Designing a nanobody against a Brachionus SWIM-type domain-containing protein

Target, a SWIM-type domain-containing protein from Brachionus (possibly one domain of it): MNISSNISNQLFLKELEANLLEQLKLTYQTDQIINDDLLESLYFIYKSPLLEVLNQIDKYDQQEQQKQPGQPPSEPLVSIVKCDKRFIYQVKGSFNYYLFDKINFCTCSSFKYNVLHKAEYIYCKHMIMIKLLTAMNRVPVREVKENELFELIKHIQ

Starting nanobody, numbered sequentially along the chain: QVQLVESGGGSVQPGGSLRLSCVVSGYTVSIAAVGWFRQVPGKGLEWVSGIIPRLDVTYYADSVKGRFTISQDNAKNTVYLQMNSLKPEDTAMYYCAAAGDDDDDGSPTAYWGKGTQVTVSS

The predicted pose of the binder on its target:
């Protein structure tokens, strides 16, 4: 039988990823940390882009911990921009990146080169950031008017 | 080179039980995950159950929760699928797959067994 195809492997890895993200959700709610065994399992899927994401989360958390009383929190690393039932993700960076709700495409150069062209990684760091922070319940929602959402969607192309 | 051999399939009446085995061999690194999948001829591959050995976590498709149990025996490099309360719709070719970390390239890969037939009929 010839079951070892790209489609079959994608199905296996998708189910594994979903379970790992569910484990992250459950354990992070309790411990507010990501245990080492879970990180090693996530690394199997995400590879080196995961390390950059974790570093960015750590830096964000260190900056928030160093703030004086009364200082407002920093802009979230990831937020949902929503109007009615439609939404996109906003990922903070030197400039913001915007991704659709299914998180299956990104316009960044790493996605184009390392995911689509070289097939070296399954996801770029922006996609991974959304997935991890969603599981960690760290993606706030920002309600906007329809015209603002439409203008942001234009940037996804 | 990773090799997987399934066994334990067969024919059983509805309500019966079978235990599938998947023996994993041919590599020195830990298995990142093992999964069971099934396929009815002419239909797509359906995920059934998985285990993440490092975390000792088991997970199941909704259609088999409460009836199937995945487990591991690390001394034998074997993963089991205990299938209880079998139904005619469980009839399929069952495959195990293992995610091995044999290669440091970017894309993770999976290795598949040849499958074992399970038939549930009166």
């Amino acid at each position: 039988m010839n079951i070892s195809s790209n489609i079959s492997n994608q199905l296996f890895l998708k189910e594994l990823e979903a379970n790992l993200l569910e484990q992250l959700k459950l354990t992070y709610q309790t411990d507010q940390i990501i245990n080492d065994d879970l990180l090693e399992s996530l690394y199997f899927i995400y590879k080196s882009p995961l390390l950059e994401v974790l570093n960015q989360i750590d830096k964000y958390d260190q900056q928030e911990q160093q703030k004086q009383p009364g200082q407002p929190p920093s802009e979230p690393l990831v937020s949902i921009v929503k109007c009615d039932k439609r939404f996109i993700y906003q990922v903070k960076g030197s400039f913001n990146y915007y991704l659709f709700d299914k998180i299956n495409f990104c316009t960044c150069s790493s996605f184009k080169y390392n995911v689509l062209h070289k097939a070296e990684y399954i996801y770029c760091k922006h996609m991974i950031m959304i997935k991890l922070l969603t599981a960690m319940n760290r993606v706030p929602v920002r309600e906007v008017k329809e015209n603002e959402l439409f203008e942001l969607i234009k940037h996804i192309q | 080179q990773v090799q997987l051999v399934e066994s334990g399939g067969g024919s059983v009446q509805p309500g019966g039980s079978l235990r599938l085995s998947c023996v994993v061999s041919g590599y020195t690194v830990s298995i990142a995950a093992v999964g069971w999948f099934r396929q009815v001829p002419g239909k797509g591959l359906e995920w059934v159950s998985g285990i993440i050995p490092r975390l000792d976590v088991t997970y199941y498709a909704d259609s088999v929760k409460g009836r199937f149990t995945i487990s591991q025996d690390n001394a034998k490099n074997t993963v089991y699928l205990q299938m209880n309360s079998l139904k005619p719709e469980d009839t399929a070719m069952y495959y195990c797959a293992a995610a091995g970390d044999d290669d440091d390239d970017g894309s993770p890969t999976a290795y598949w067994g040849k499958g074992t037939q399970v038939t549930v009929s009166s």

All structures and binding effects here are computed, so they are presumably reasonable guesses but not measurements.

Problem: Does Arg54Tyr/Asp105Leu favor binding or disfavor it?

Solution: It strongly disfavors predicted binding, and no reliable pose emerges. The binder's Arg54, in CDR2, lies against the target's Asp37 and forms a salt bridge with Glu40. Tyrosine lacks the positive charge that suits this acidic patch, a likely cost, since Asp105 in CDR3 has no stable contact to lose.

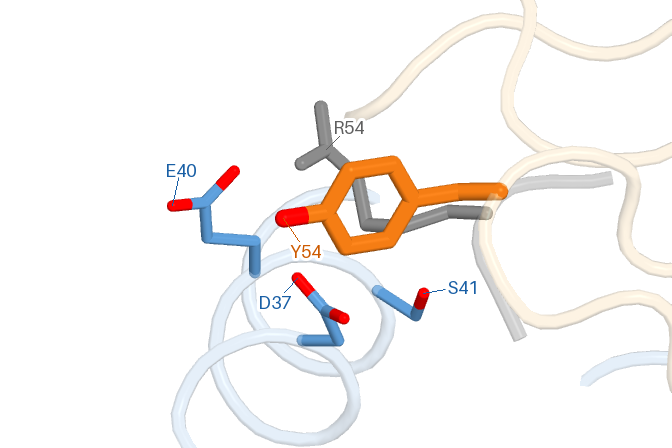
Arg54Tyr is laid onto the earlier pose near Asp37, Glu40 and Ser41, with the old side chain gray, the new one orange and target residues blue. Only one of the repeated predictions is pictured each time, with dashes for its possible hydrogen bonds; only those that persist from model to model count as bonds in the text.

Problem: Does Arg54Asn/Tyr59Leu/Ala98Ile compromise recognition of the target?

Solution: Yes, predicted recognition is severely compromised, with no dependable pose. Asparagine also removes the charge facing the target's Glu40. However, the binder's Tyr59 normally rests on the target's Asn19, and Ala98 grazes Phe12, so any of these mutations could contribute.

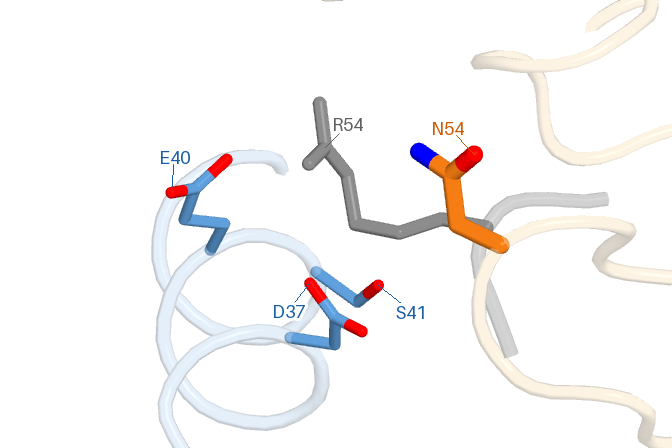
Arg54Asn is laid onto the earlier pose near the target's Asp37, Glu40 and Ser41.

Problem: Leu55Glu/Gly106Ile would impair recognition of the target. True?

Solution: True; the predicted loss is large and the pose uncertain. The binder's Leu55 sits against the target's Asp37 and Leu38, where glutamate could both repel the acid and weaken nonpolar contact. Isoleucine also adds a branched side chain where CDR3 skims the target's Lys47, Glu120 and Tyr121.

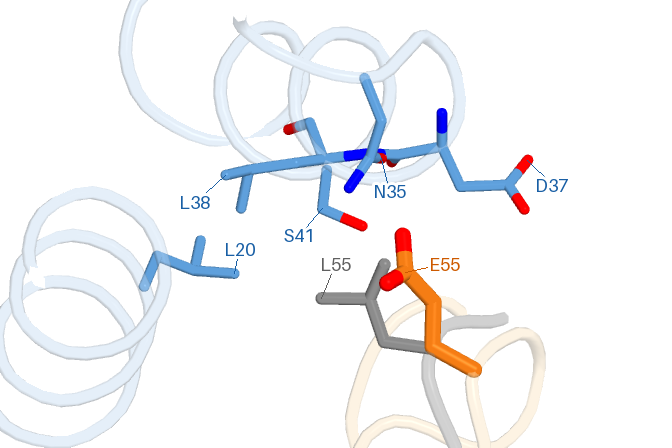
Leu55Glu is laid onto the earlier pose near the target's Leu20, Asp37 and Leu38.

Problem: Is binding favored or disfavored by Gly106Lys/Ala110Glu?

Solution: Neither, the prediction suggests. Lys106 reaches the target's Glu120. Ala110 touches the target's Asn9 and Phe12, whereas Glu110 hydrogen-bonds to the backbone of Leu11, Phe12 and Leu13. The binder's Asp105 gains hydrogen bonds too, but CDR2 loses contact with the target's Gln23, Asp37 and Leu38, perhaps canceling the gains. The starting sequence remains the working design.

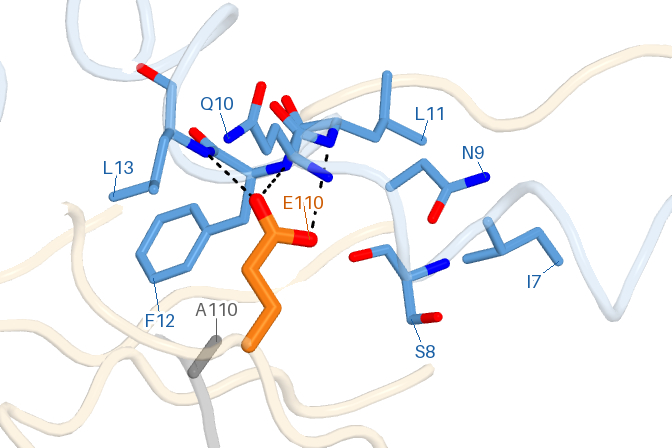
Ala110Glu is shown with the target's helix around Asn9, Leu11, Phe12 and Leu13.

Problem: Does Gly35Val/Ser107Val compromise recognition?

Solution: Yes, badly in the prediction, which settles on no trustworthy pose. The binder's Gly35, in CDR1, just brushes the target's Phe12, and a side chain here may crowd that ring. Valine at 107 also lacks the hydroxyl with which serine can hydrogen-bond to the backbone of the target's Ala119.

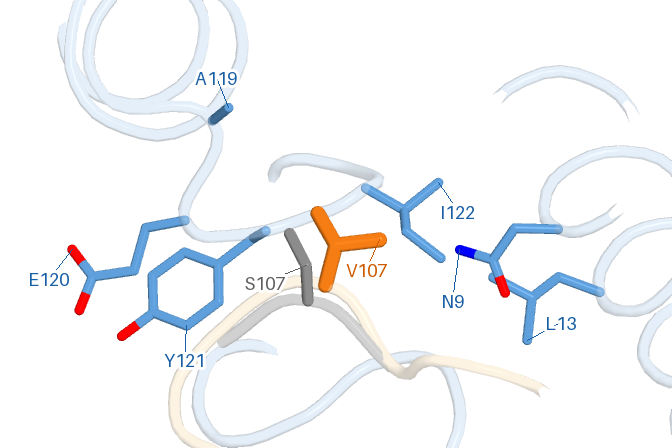
Ser107Val is shown near the target's Ala119, Glu120, Tyr121 and Ile122.

Problem: Gly35Asp/Val57Leu would impair recognition. True?

Solution: True; computed recognition falls sharply, leaving the pose unresolved. Aspartate would put both bulk and charge near the target's nonpolar Phe12. Leucine lengthens a CDR2 side chain that already meets the target's Gln23, and its effect cannot be separated out.

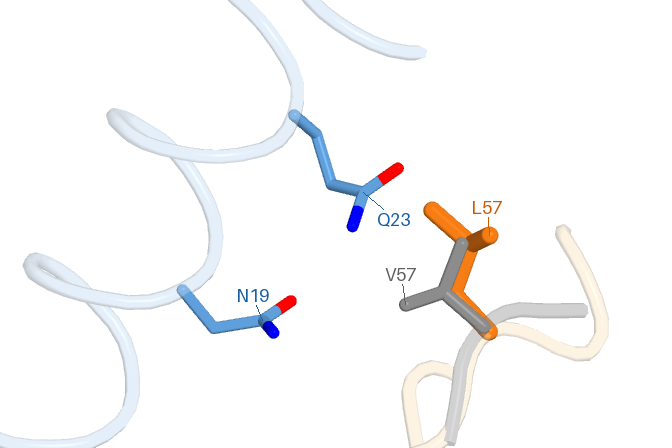
Val57Leu is laid onto the earlier pose beside the target's Asn19 and Gln23.

Problem: Does Gly35Asp/Pro108Val/Thr109Ser favor binding or disfavor it?

Solution: It heavily disfavors modelled binding, without a credible pose. Besides filling position 35, this design removes the CDR3 proline that nestles against the target's Leu13, Phe44 and Ile122. Valine is nonpolar too, but may not hold the same loop shape. The binder's Thr109 has only a glancing contact with Phe44 to lose.

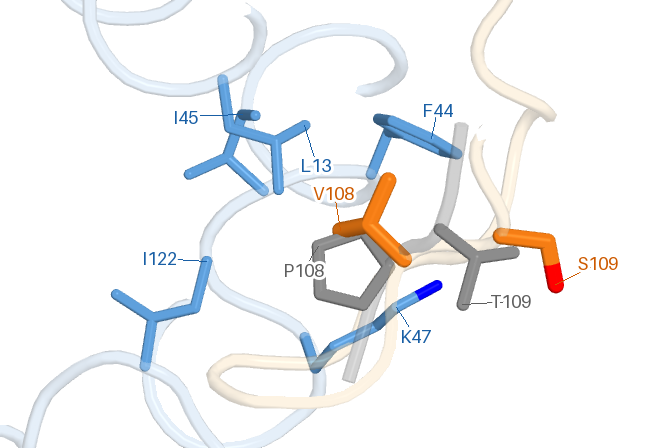
Pro108Val/Thr109Ser is laid onto the earlier pose near the target's Leu13, Phe44 and Ile122.

Problem: Is recognition compromised by Gly35Ile/Arg54His?

Solution: Yes, the expected loss is large, and no pose is convincing. Isoleucine may crowd the target's Phe12, while histidine, short and mostly neutral, is probably a poor substitute for arginine opposite the target's Glu40.

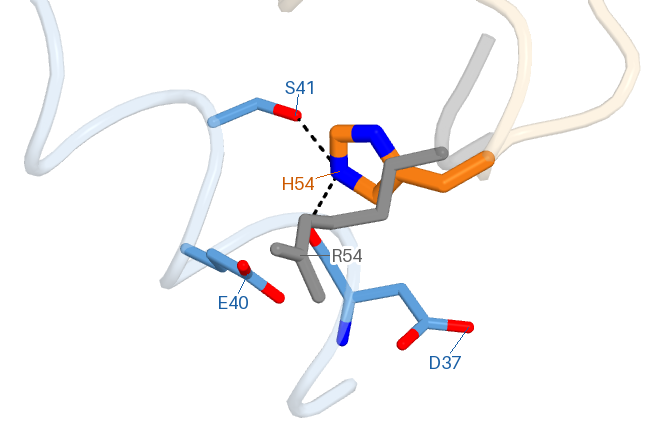
Arg54His is shown near the target's Asp37, Glu40 and Ser41.

Problem: Ala32Gln/Arg54Lys/Asp101Pro would impair recognition. True?

Solution: Not true; predicted recognition improves, and this becomes the working design. Lys54 keeps the salt bridge to the target's Glu40, though it no longer touches Asp37. Gln32 lies against the target's Phe44, as alanine did. Pro101 gives up steady contact with Phe44 and the salt bridge to Lys47, which the binder's Asp102 takes over. Lysine's success suggests that charge matters at 54, but no single mutation can claim the gain.

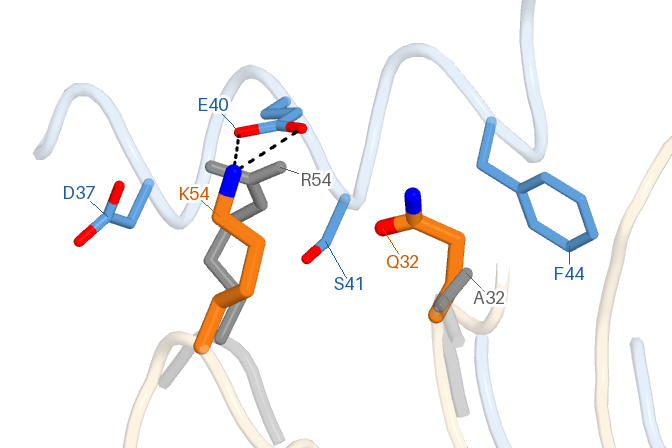
Arg54Lys/Ala32Gln is shown with the target's Asp37, Glu40, Ser41 and Phe44.

Problem: Does Gln32Phe/Asp102Ser favor binding or disfavor it?

Solution: Neither, it seems from the prediction, so the working design stands. Phe32 extends the contact with the target's Phe44 to Leu16 and Ser41. Ser102 drops the salt bridge to the target's Lys47, which now hydrogen-bonds to the binder's Gly106 backbone. Contacts with the target's Met1, Ala119 and Ile122 are also lost, possibly offsetting the broader aromatic contact.

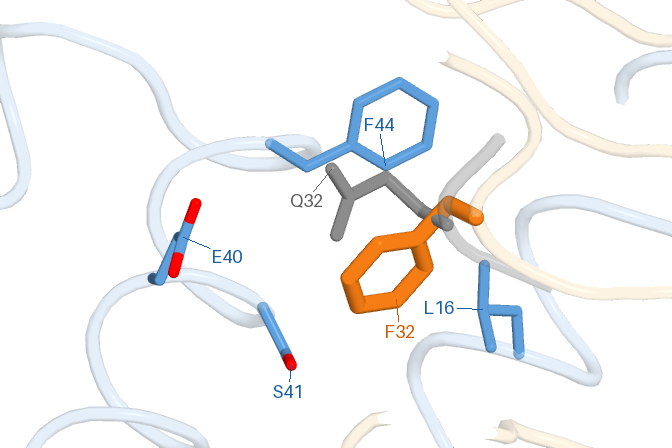
Gln32Phe is shown among the target's Leu16, Glu40, Ser41 and Phe44.

Problem: Does Ala33Ser/Gly35Trp/Val57Leu compromise recognition?

Solution: Yes, drastically in the prediction, with no reliable placement. Serine puts a polar group where the binder's Ala33 meets the target's Leu16, and leucine again alters the contact with Gln23. Tryptophan is a prime suspect, since every design with a side chain at 35 fares very poorly, though always alongside other mutations.

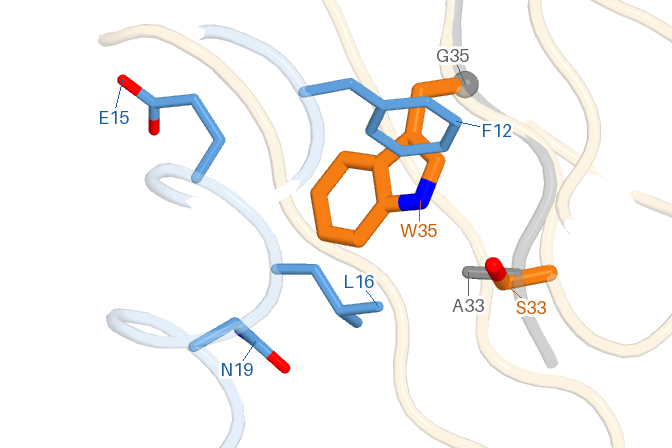
Gly35Trp/Ala33Ser is laid onto the earlier pose near the target's Phe12, Glu15 and Leu16.

Problem: Lys54Gln/Tyr59Arg would impair recognition. True?

Solution: True; modelled recognition suffers greatly and the pose becomes doubtful. Glutamine has nearly lysine's reach but cannot form a salt bridge with the target's Glu40, which again points to charge. Arginine also replaces the ring resting on the target's Asn19 and may share the blame.

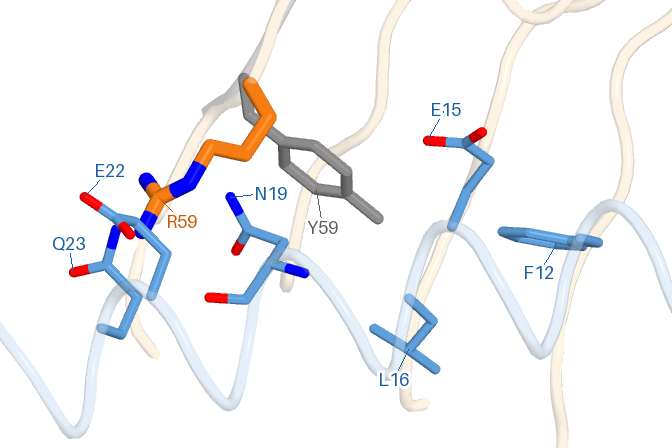
Tyr59Arg is laid onto the earlier pose near the target's Glu15, Asn19, Glu22 and Gln23.

Problem: Is binding favored or disfavored by Val29Ser/Asp103Pro?

Solution: Predicted binding is favored, and both mutations join the working design. Neither position, in CDR1 and CDR3 respectively, steadily touches the target before or after. Elsewhere, Lys54 regains the target's Asp37 and the Gly106 backbone hydrogen-bonds to Lys47, while Asp102's salt bridge and contacts with the target's Ala119 and Ile122 disappear. These contacts do not clearly explain the gain, which may come from loop shape.

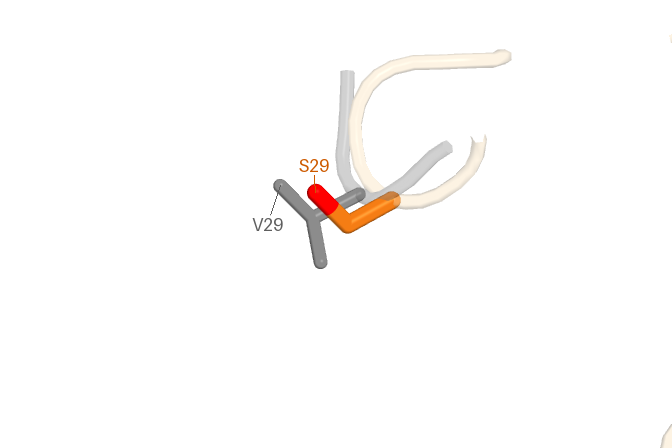
Val29Ser is shown with no target residue close enough to draw.

Problem: Does Val34Phe/Pro101Glu/Ala110Leu compromise recognition?

Solution: No, computed recognition is about the same, and the working design is retained. Phe34, like valine, only grazes the target's Phe12. Glu101 restores firm contact with the target's Phe44 and a salt bridge to Lys47. Leu110 keeps the target's Asn9 and Phe12 and adds Leu13, but the binder's Pro108 loses Leu13 and Thr109 loses its hydrogen bond to Asn9. This looks like an even trade.

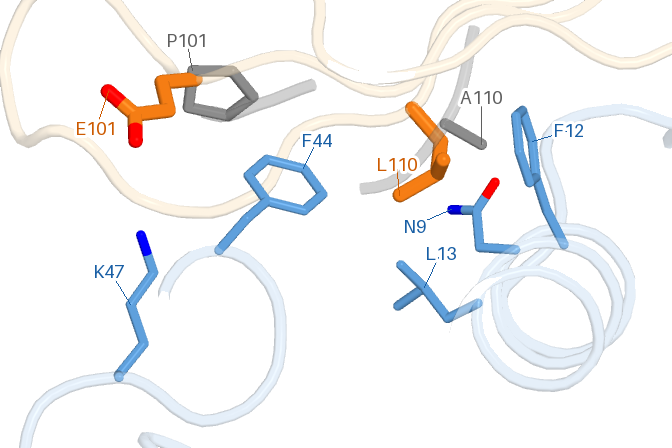
Ala110Leu/Pro101Glu is shown with the target's Asn9, Phe12, Leu13, Phe44 and Lys47.

Problem: Gln32Phe/Ala99Gly/Ala110Ser would impair recognition. True?

Solution: True; predicted recognition is much worse. Phe32 touches the target's Phe44, as glutamine does. Gly99 lacks the methyl group that sits against the target's Phe12 and Phe44. Ser110 adds hydrogen bonding to the target's Asn9, but the binder's framework Trp112 loses its own bond there and its contact with Ser4. Because Phe32 and other residues at 110 are tolerated in earlier designs, Ala99Gly is a plausible, unproven cause.

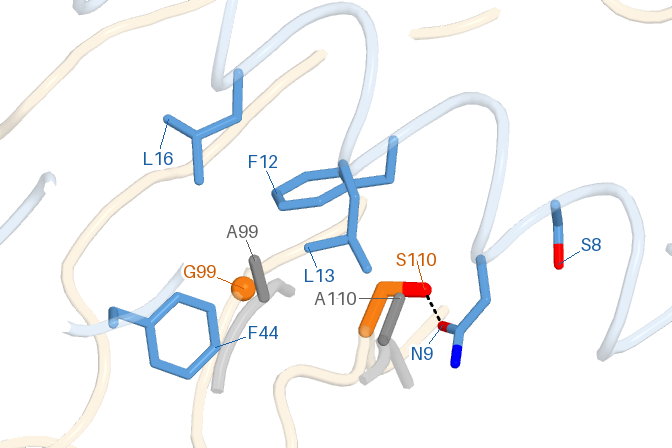
Ala110Ser/Ala99Gly is shown with the target's Asn9, Phe12, Leu13 and Phe44.

The best design carries Val29Ser/Ala32Gln/Arg54Lys/Asp101Pro/Asp103Pro. It is predicted to bind far better than the start, with moderate confidence in its interface.

Final sequence: QVQLVESGGGSVQPGGSLRLSCVVSGYTSSIQAVGWFRQVPGKGLEWVSGIIPKLDVTYYADSVKGRFTISQDNAKNTVYLQMNSLKPEDTAMYYCAAAGPDPDDGSPTAYWGKGTQVTVSS

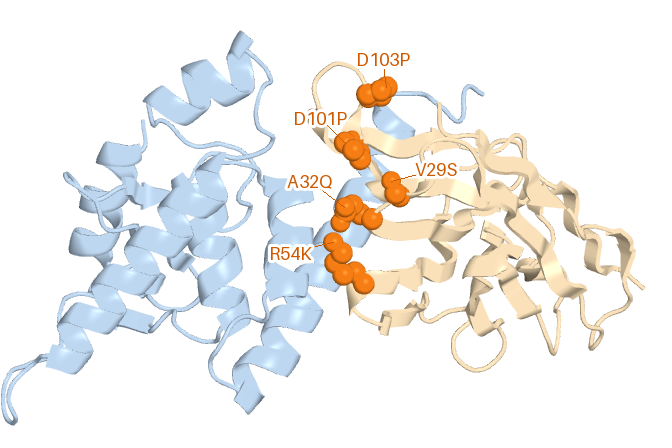
The final complex shows the target in pale blue, the binder in pale orange and the changed side chains as orange spheres.

The predictions favor a binder that covers the target's nonpolar helical surface with compact residues: Ala33 against Leu16, Ala97 and Ala99 against Phe12, and Pro108 against Leu13 and Phe44, with glycine left at 35. The binder's framework residues Phe37, Leu45, Tyr95 and Trp112 add larger hydrophobic side chains along the target's N-terminal stretch, though none is varied here. At the target's Asp37 and Glu40, the predictions favor lysine or arginine at binder position 54, with nonpolar Leu55 beside it.

Binder positions 32, 101 and 110 appear more forgiving, and a salt bridge to the target's Lys47 seems optional. Although every design combines mutations, the predictions argue against adding a side chain at 35 or losing the positive charge at 54 and, more tentatively, against an acid at 55 or glycine at 99.